Designing a nanobody against the putative nitroreductase YdjA

A glutamate stands out on one helix of the putative NAD(P)H nitroreductase YdjA from Gammaproteobacteria, its charge set among the nonpolar side chains of the site described here. The binder was a 115-residue nanobody. Nothing was measured experimentally: all structures and binding effects are computed predictions.

Target sequence: MAFFVIEGEGRERFSAILEQGAIAAGSDDKAIDKARNAPFRAPLIITVVAKCEENHKVPRWEQEMSAGCAVMAMQMAAVAQGFGGIWRSGALTESPVVREAFGCREQDKIVGFLYLGTPQLKASTSINVPDPTPFVTYF

Starting nanobody: QVQLQESGGGLVQPGGSLRLSCAASGSTISSFNVGWYRQPPGKQREWVATITSKGRKIYADSVKGRFAISRDNAKNTVYLQMNDLKPEDTAVYYCNALSILELSWGQGTQVTVSS

Numbering runs sequentially along each chain, not by an antibody scheme. Edited residues always belong to the binder, and target residues are marked as such.

In the starting model, binder T52, S53 and K54 of CDR2 gathered around that glutamate, target E100. In CDR3, I100 lay against target F4, I6, F14, I17 and F102. Framework residues Y37 and W47 met target Q20 and I23. Each round edited the template, meaning the best design so far, and was compared with it.

1. S31->N/N33->D/R56->Y had a negative predicted effect, and the starting design remained the template. N33 in CDR1 had hydrogen-bonded to the backbone of target V97. Aspartate lost that bond and placed a negative charge near target E100, so repulsion is a plausible cause. Position 31 made no steady contact either way, and Y56 rested on target P96 as arginine had.

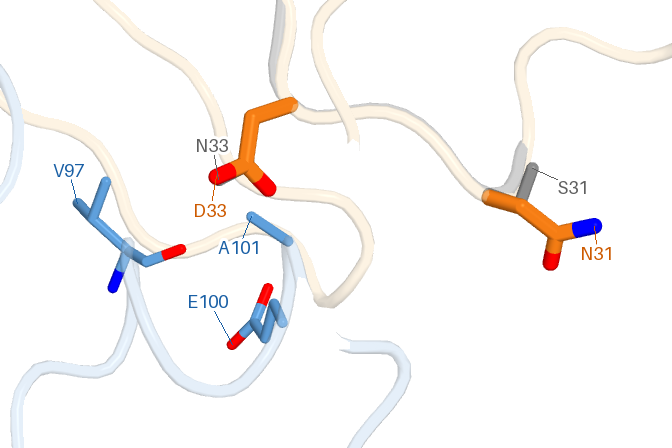
N33->D and S31->N near target V97, E100 and A101, with old side chains gray, new ones orange and target residues blue. Dashes in these pictures mark polar contacts in a single prediction; the text counts only contacts that most of the models share.

2. T52->H/S99->F/E102->M was far inferior by the score and was discarded. The variant could not be placed confidently on the target. T52 had fitted against target V97 and E100 while hydrogen-bonding to the latter, and a histidine ring may be too large there. S99 and E102 had only grazed the target, but their replacements could also have contributed.

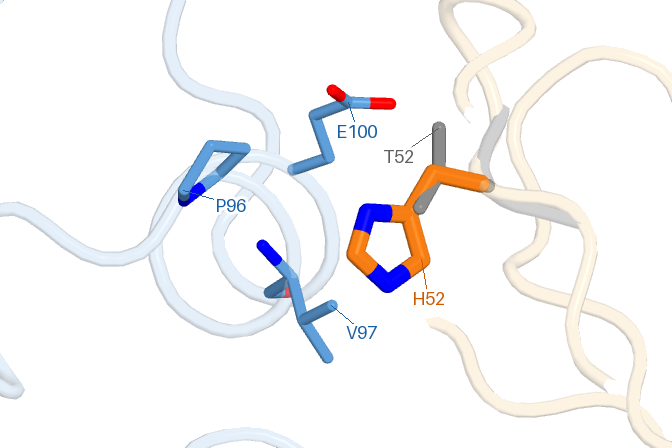
T52->H laid onto the earlier design's pose, beside target P96, V97 and E100.

3. For S53->P/I58->Y, the predicted effect was positive, and both edits entered the template. I58 had touched target A24, whereas the broader tyrosine covered target V97 as well. Proline gave up serine's hydrogen bonds to target E100 and leaned against it instead, while R56 gained salt bridges to target E100 and E106. Wider nonpolar coverage may have helped, though neither edit was tested alone.

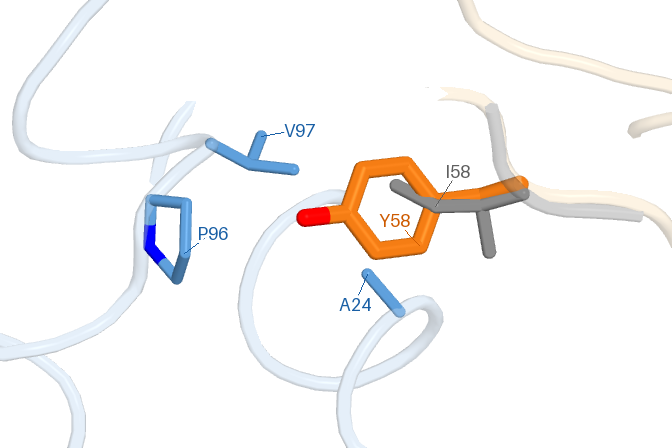
I58->Y beside target A24, P96 and V97.

4. R56->P/Y58->T/I100->P proved far inferior by the score, so the template stood. No reliable binding pose emerged. I100 had occupied a hydrophobic pocket, with its backbone hydrogen-bonded to target R13 and A101. Proline lacks an amide hydrogen and restricts the backbone, which could disrupt that arrangement. The other edits removed R56's charge and Y58's ring, so the blame cannot be assigned.

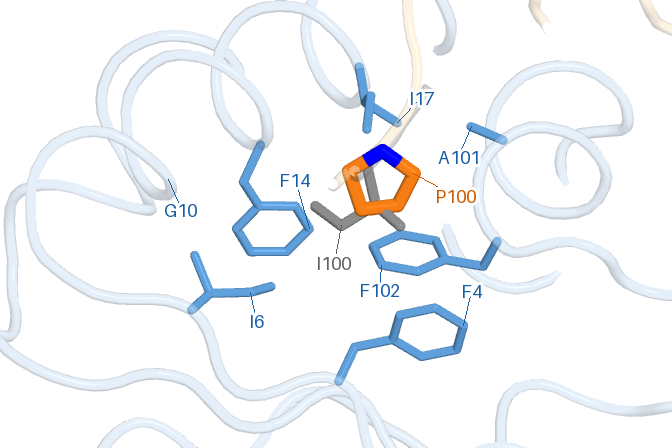
I100->P among target F4, I6, F14, I17, A101 and F102.

5. T52->S/Y58->L/L101->F had a strongly negative predicted effect and was dropped. Serine kept the hydrogen bond to target E100 but, lacking threonine's methyl group, lost the packing against target V97 and E100. L58 also lost target V97, while position 101 still only brushed target R13. Hydrogen bonds from N33, Y37 and K54 disappeared too, suggesting that poorer packing around target V97 loosened the wider interface.

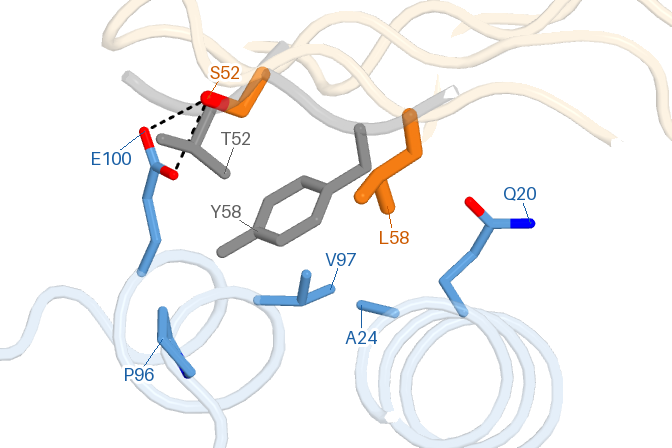
Y58->L and T52->S near target A24, V97 and E100.

6. R56->Y/S99->N/L101->Y was superior by the score and became the template. Y56 kept the contact with target P96 but gave up both salt bridges. In CDR3, N99 settled against target A101, the backbone of Y101 hydrogen-bonded to target R13, and L98 gained contact with that arginine, although I100 lost target F14. A better-seated CDR3 is a reasonable explanation, with no single edit isolated.

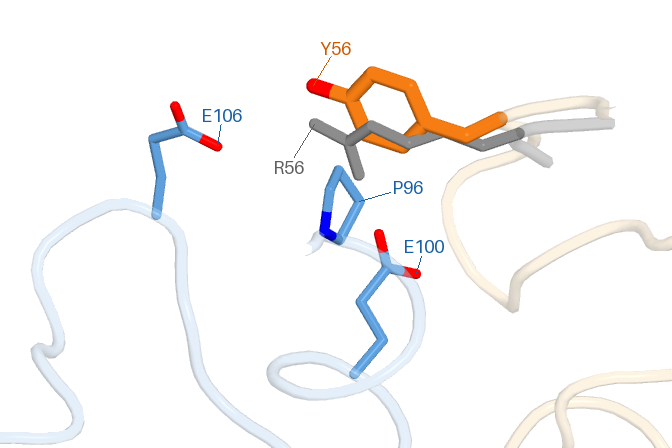
R56->Y near target P96, E100 and E106.

7. With Y56->H/Y58->R, the predicted effect was negative, and both tyrosines stayed. H56 added a hydrogen bond to target E100, and R58 added one to the backbone of target A24. However, position 58 no longer covered target V97, and L98 lost target R13. The new polar bonds apparently did not repay the lost packing, perhaps because such groups already bond well with water.

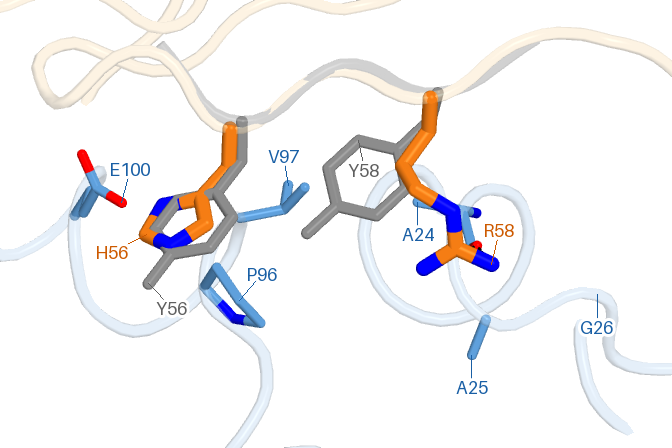
Y58->R and Y56->H near target A24, P96, V97 and E100.

8. Y56->R/L103->N left the score essentially unchanged and was not adopted. Arginine restored the salt bridges to target E100 and E106, and binder N96 gained a hydrogen bond to target Q20. Meanwhile, the shift to polar N103 reduced the contact with target R13, which L98 and Y101 also lost. Gains and losses may have cancelled.

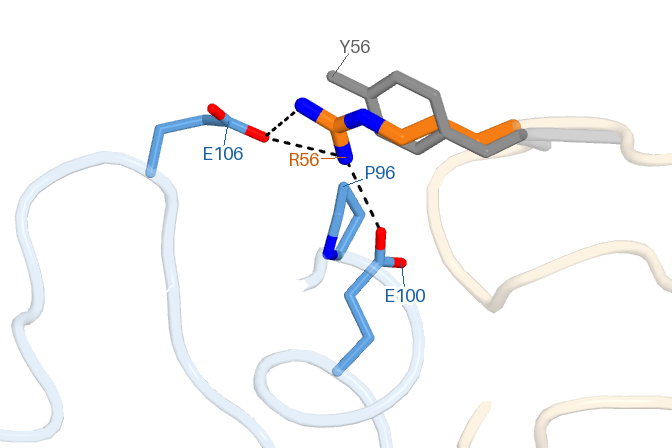
Y56->R beside target P96, E100 and E106.

9. P53->K/Y56->F/Y58->T came out inferior by the score and was set aside. K53 added a backbone hydrogen bond to target E100, and F56 still lay on target P96. The small T58 reached target A24 but not V97, and both L98 and L103 lost target R13. Uncovering target V97 again accompanied a decline, though it was not the only change.

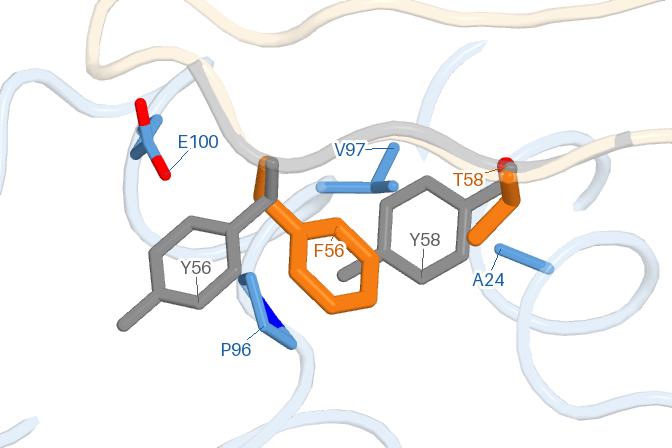
Y58->T and Y56->F near target A24, P96 and V97.

10. N96->H/I100->V had a neutral predicted effect, leaving the template as it was. H96 formed a hydrogen bond to target Q20, which asparagine had only skimmed. The shorter V100 lost target I6 and I17 but retained target F4 and F102 and both backbone hydrogen bonds. Either the pocket tolerated a smaller occupant or the new bond compensated.

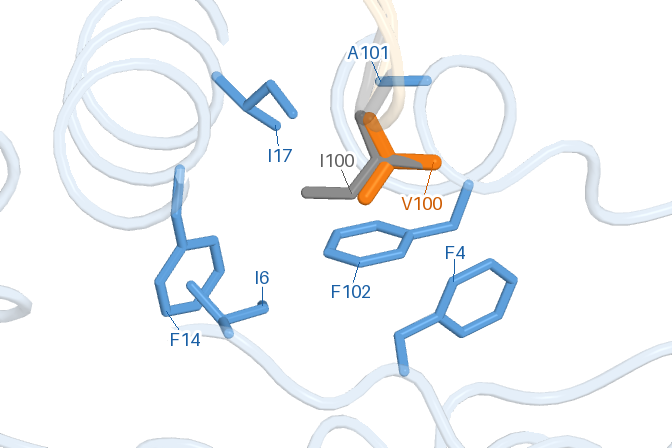
I100->V among target F4, I6, I17, A101 and F102.

11. S31->T/I100->F/E102->Q scored about level with the template and was not kept. F100 contacted target F4, I6 and F102 and preserved the backbone bonds, though it lost target I17. Positions 31 and 102 stayed peripheral, while L98 and L103 lost target R13. The pocket thus seemed to accept hydrophobic side chains of several sizes.

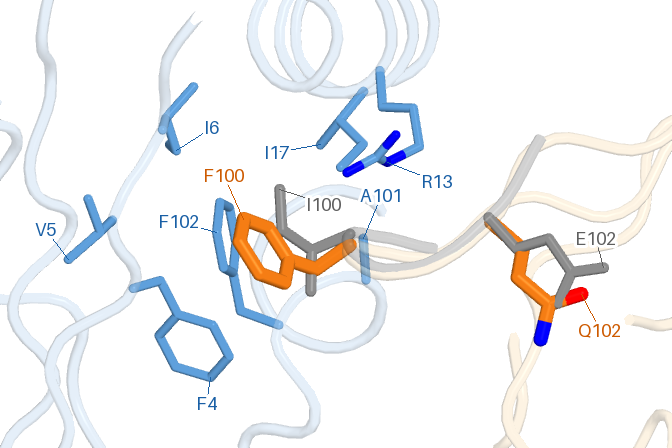
I100->F and E102->Q near target F4, I6, R13 and F102.

12. The predicted effect of N33->Y/Y58->M/N99->K was strongly negative, and the template was retained. With no trustworthy pose, only the old contacts offer clues. N33 and N99 had sat close against target V97 and A101, where larger side chains might not fit. Methionine also removed the ring that had spanned target A24 and V97.

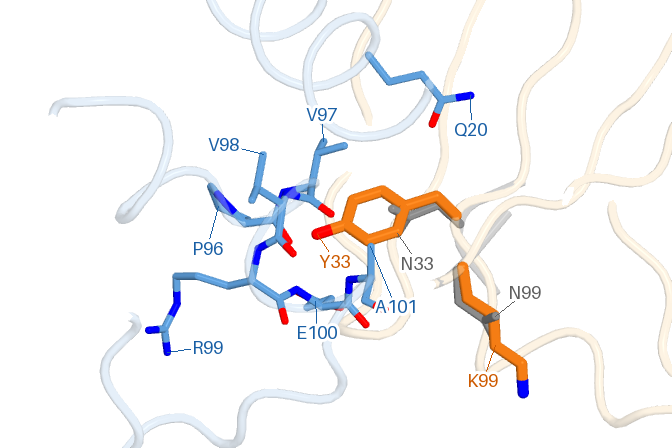
N33->Y and N99->K laid onto the earlier design's pose, near target Q20, V97, E100 and A101.

13. S31->N/K54->G/Y58->F made no appreciable difference to the score and was not carried forward. F58 covered target A24, P96 and V97, suggesting that the ring mattered more than tyrosine's hydroxyl. G54 kept the backbone bond to target E100 but lost lysine's packing there and its salt bridge to target E106, which Y56 now hydrogen-bonded. N31 made no lasting contact.

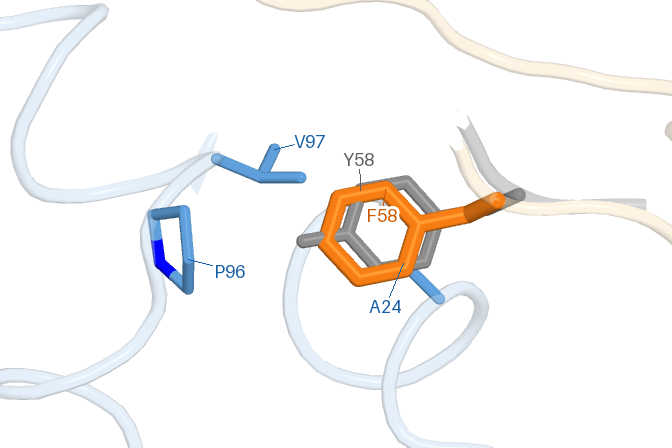
Y58->F beside target A24, P96 and V97.

14. For P53->G/K54->Y, the predicted effect was neutral, so the template held. Both new residues made backbone hydrogen bonds to target E100, and Y54 lay against target E100 and R105 without the salt bridge to target E106. This part of CDR2 appeared tolerant, probably because backbone bonds can survive a change of side chain.

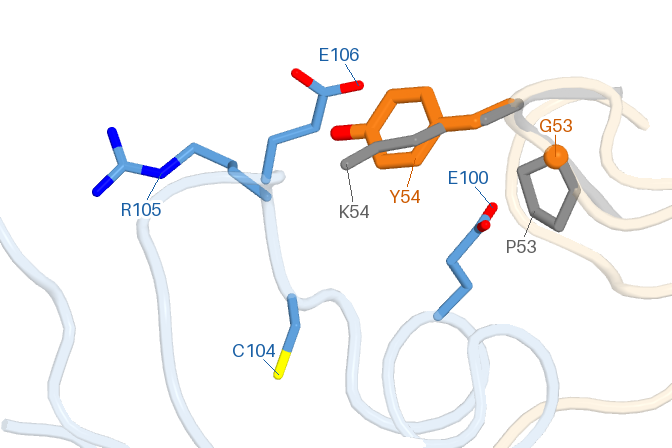
K54->Y and P53->G near target E100, C104, R105 and E106.

15. Y56->L/N99->M was inferior by the score and was rejected. Leucine preserved the contact with target P96, but the longer M99 only grazed target A101, where asparagine had fitted closely. L98 and Y101 lost their contacts with target R13. Despite new contacts from W47, I100 and Y101, the changes suggest that CDR3 sat less favorably.

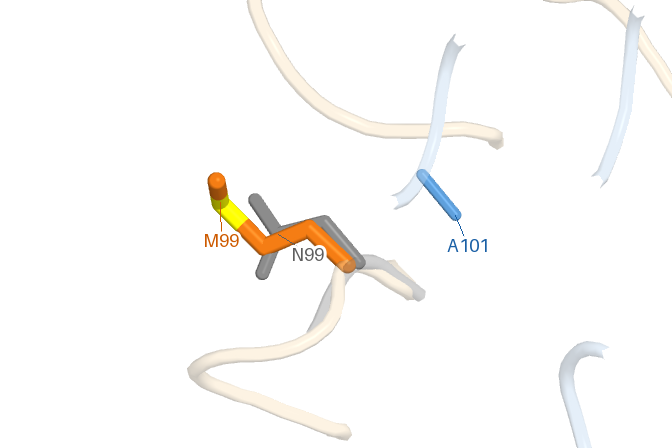
N99->M beside target A101.

16. Y56->R/Y101->Q was neither superior nor inferior by the score, and the template was unchanged. R56 touched target P96 and formed a salt bridge to target E100, again without a net gain. Q101 kept the backbone bond to target R13. Neither tyrosine looked essential, which points indirectly to N99 as a contributor in round 6.

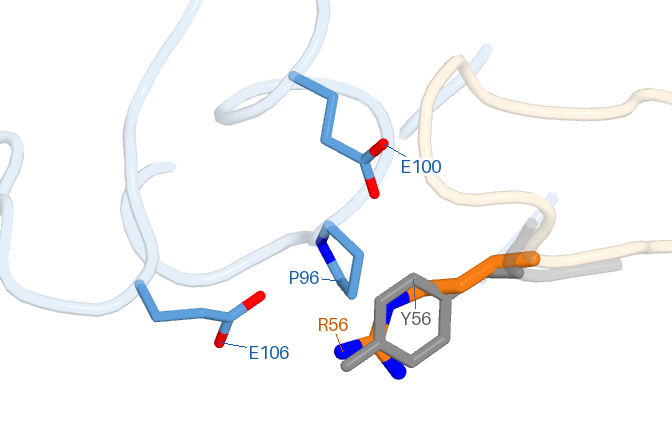
Y56->R near target P96, E100 and E106.

17. S31->N/N33->M/L103->M had a negative predicted effect and was not retained. M33 traded the hydrogen bond to the backbone of target V97 for packing on target I17, Q20 and V97. M103 reached target E12 as well as R13, and N31 had no steady partner. T50 gained target Q20, but T52 lost its packing and Y56 left target P96, suggesting that the bulkier M33 displaced CDR2.

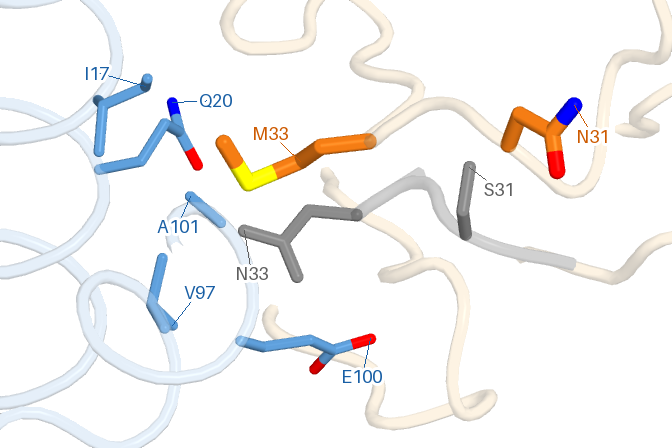
N33->M and S31->N near target I17, Q20, V97 and E100.

18. T52->A/K54->H/L98->I was far inferior by the score and was discarded. The variant had no dependable pose. Alanine could not supply T52's side-chain hydrogen bond to target E100, and isoleucine's earlier branching might fit poorly where L98 had lain across target R13, A16, I17 and Q20. Position 54 had tolerated other replacements, making it the less likely cause.

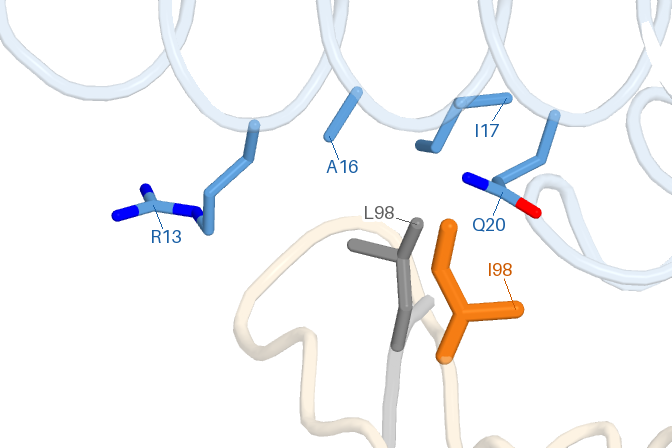
L98->I beside target R13, A16, I17 and Q20.

The best design was the template from round 6, carrying S53->P/R56->Y/I58->Y/S99->N/L101->Y. It was far superior to the start by the score, and its interface was predicted with confidence.

Final nanobody: QVQLQESGGGLVQPGGSLRLSCAASGSTISSFNVGWYRQPPGKQREWVATITPKGYKYYADSVKGRFAISRDNAKNTVYLQMNDLKPEDTAVYYCNALNIYELSWGQGTQVTVSS

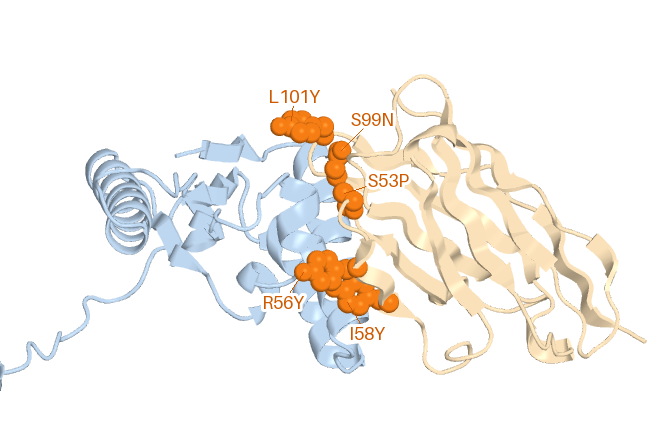
The final complex, with the target pale blue, the binder pale orange and side chains that differ from the start as orange spheres.

The predictions favor a binder that fits closely around target V97 and E100. That means asparagine at binder position 33 to bond with the target backbone, threonine at 52 to combine packing with a hydrogen bond, and an aromatic ring at 58 to span target A24 and V97. Every variant that replaced N33 or T52, or removed that ring, fared worse, although each carried other edits.

In CDR3, the predictions favor a hydrophobic residue at 100 against target F4 and F102, with its backbone free to bond to target R13 and A101. Isoleucine, valine and phenylalanine all served. L98 along the target helix and a compact N99 against target A101 are worth keeping, as are the untested framework contacts of Y37 and W47. Binder positions 31, 53, 54, 56 and 101 appear more forgiving.

The models argue against an acidic or bulky residue at binder position 33, proline at 100 and long side chains at 99. They also give little reason to trade nonpolar coverage of target V97 for extra hydrogen bonds or salt bridges.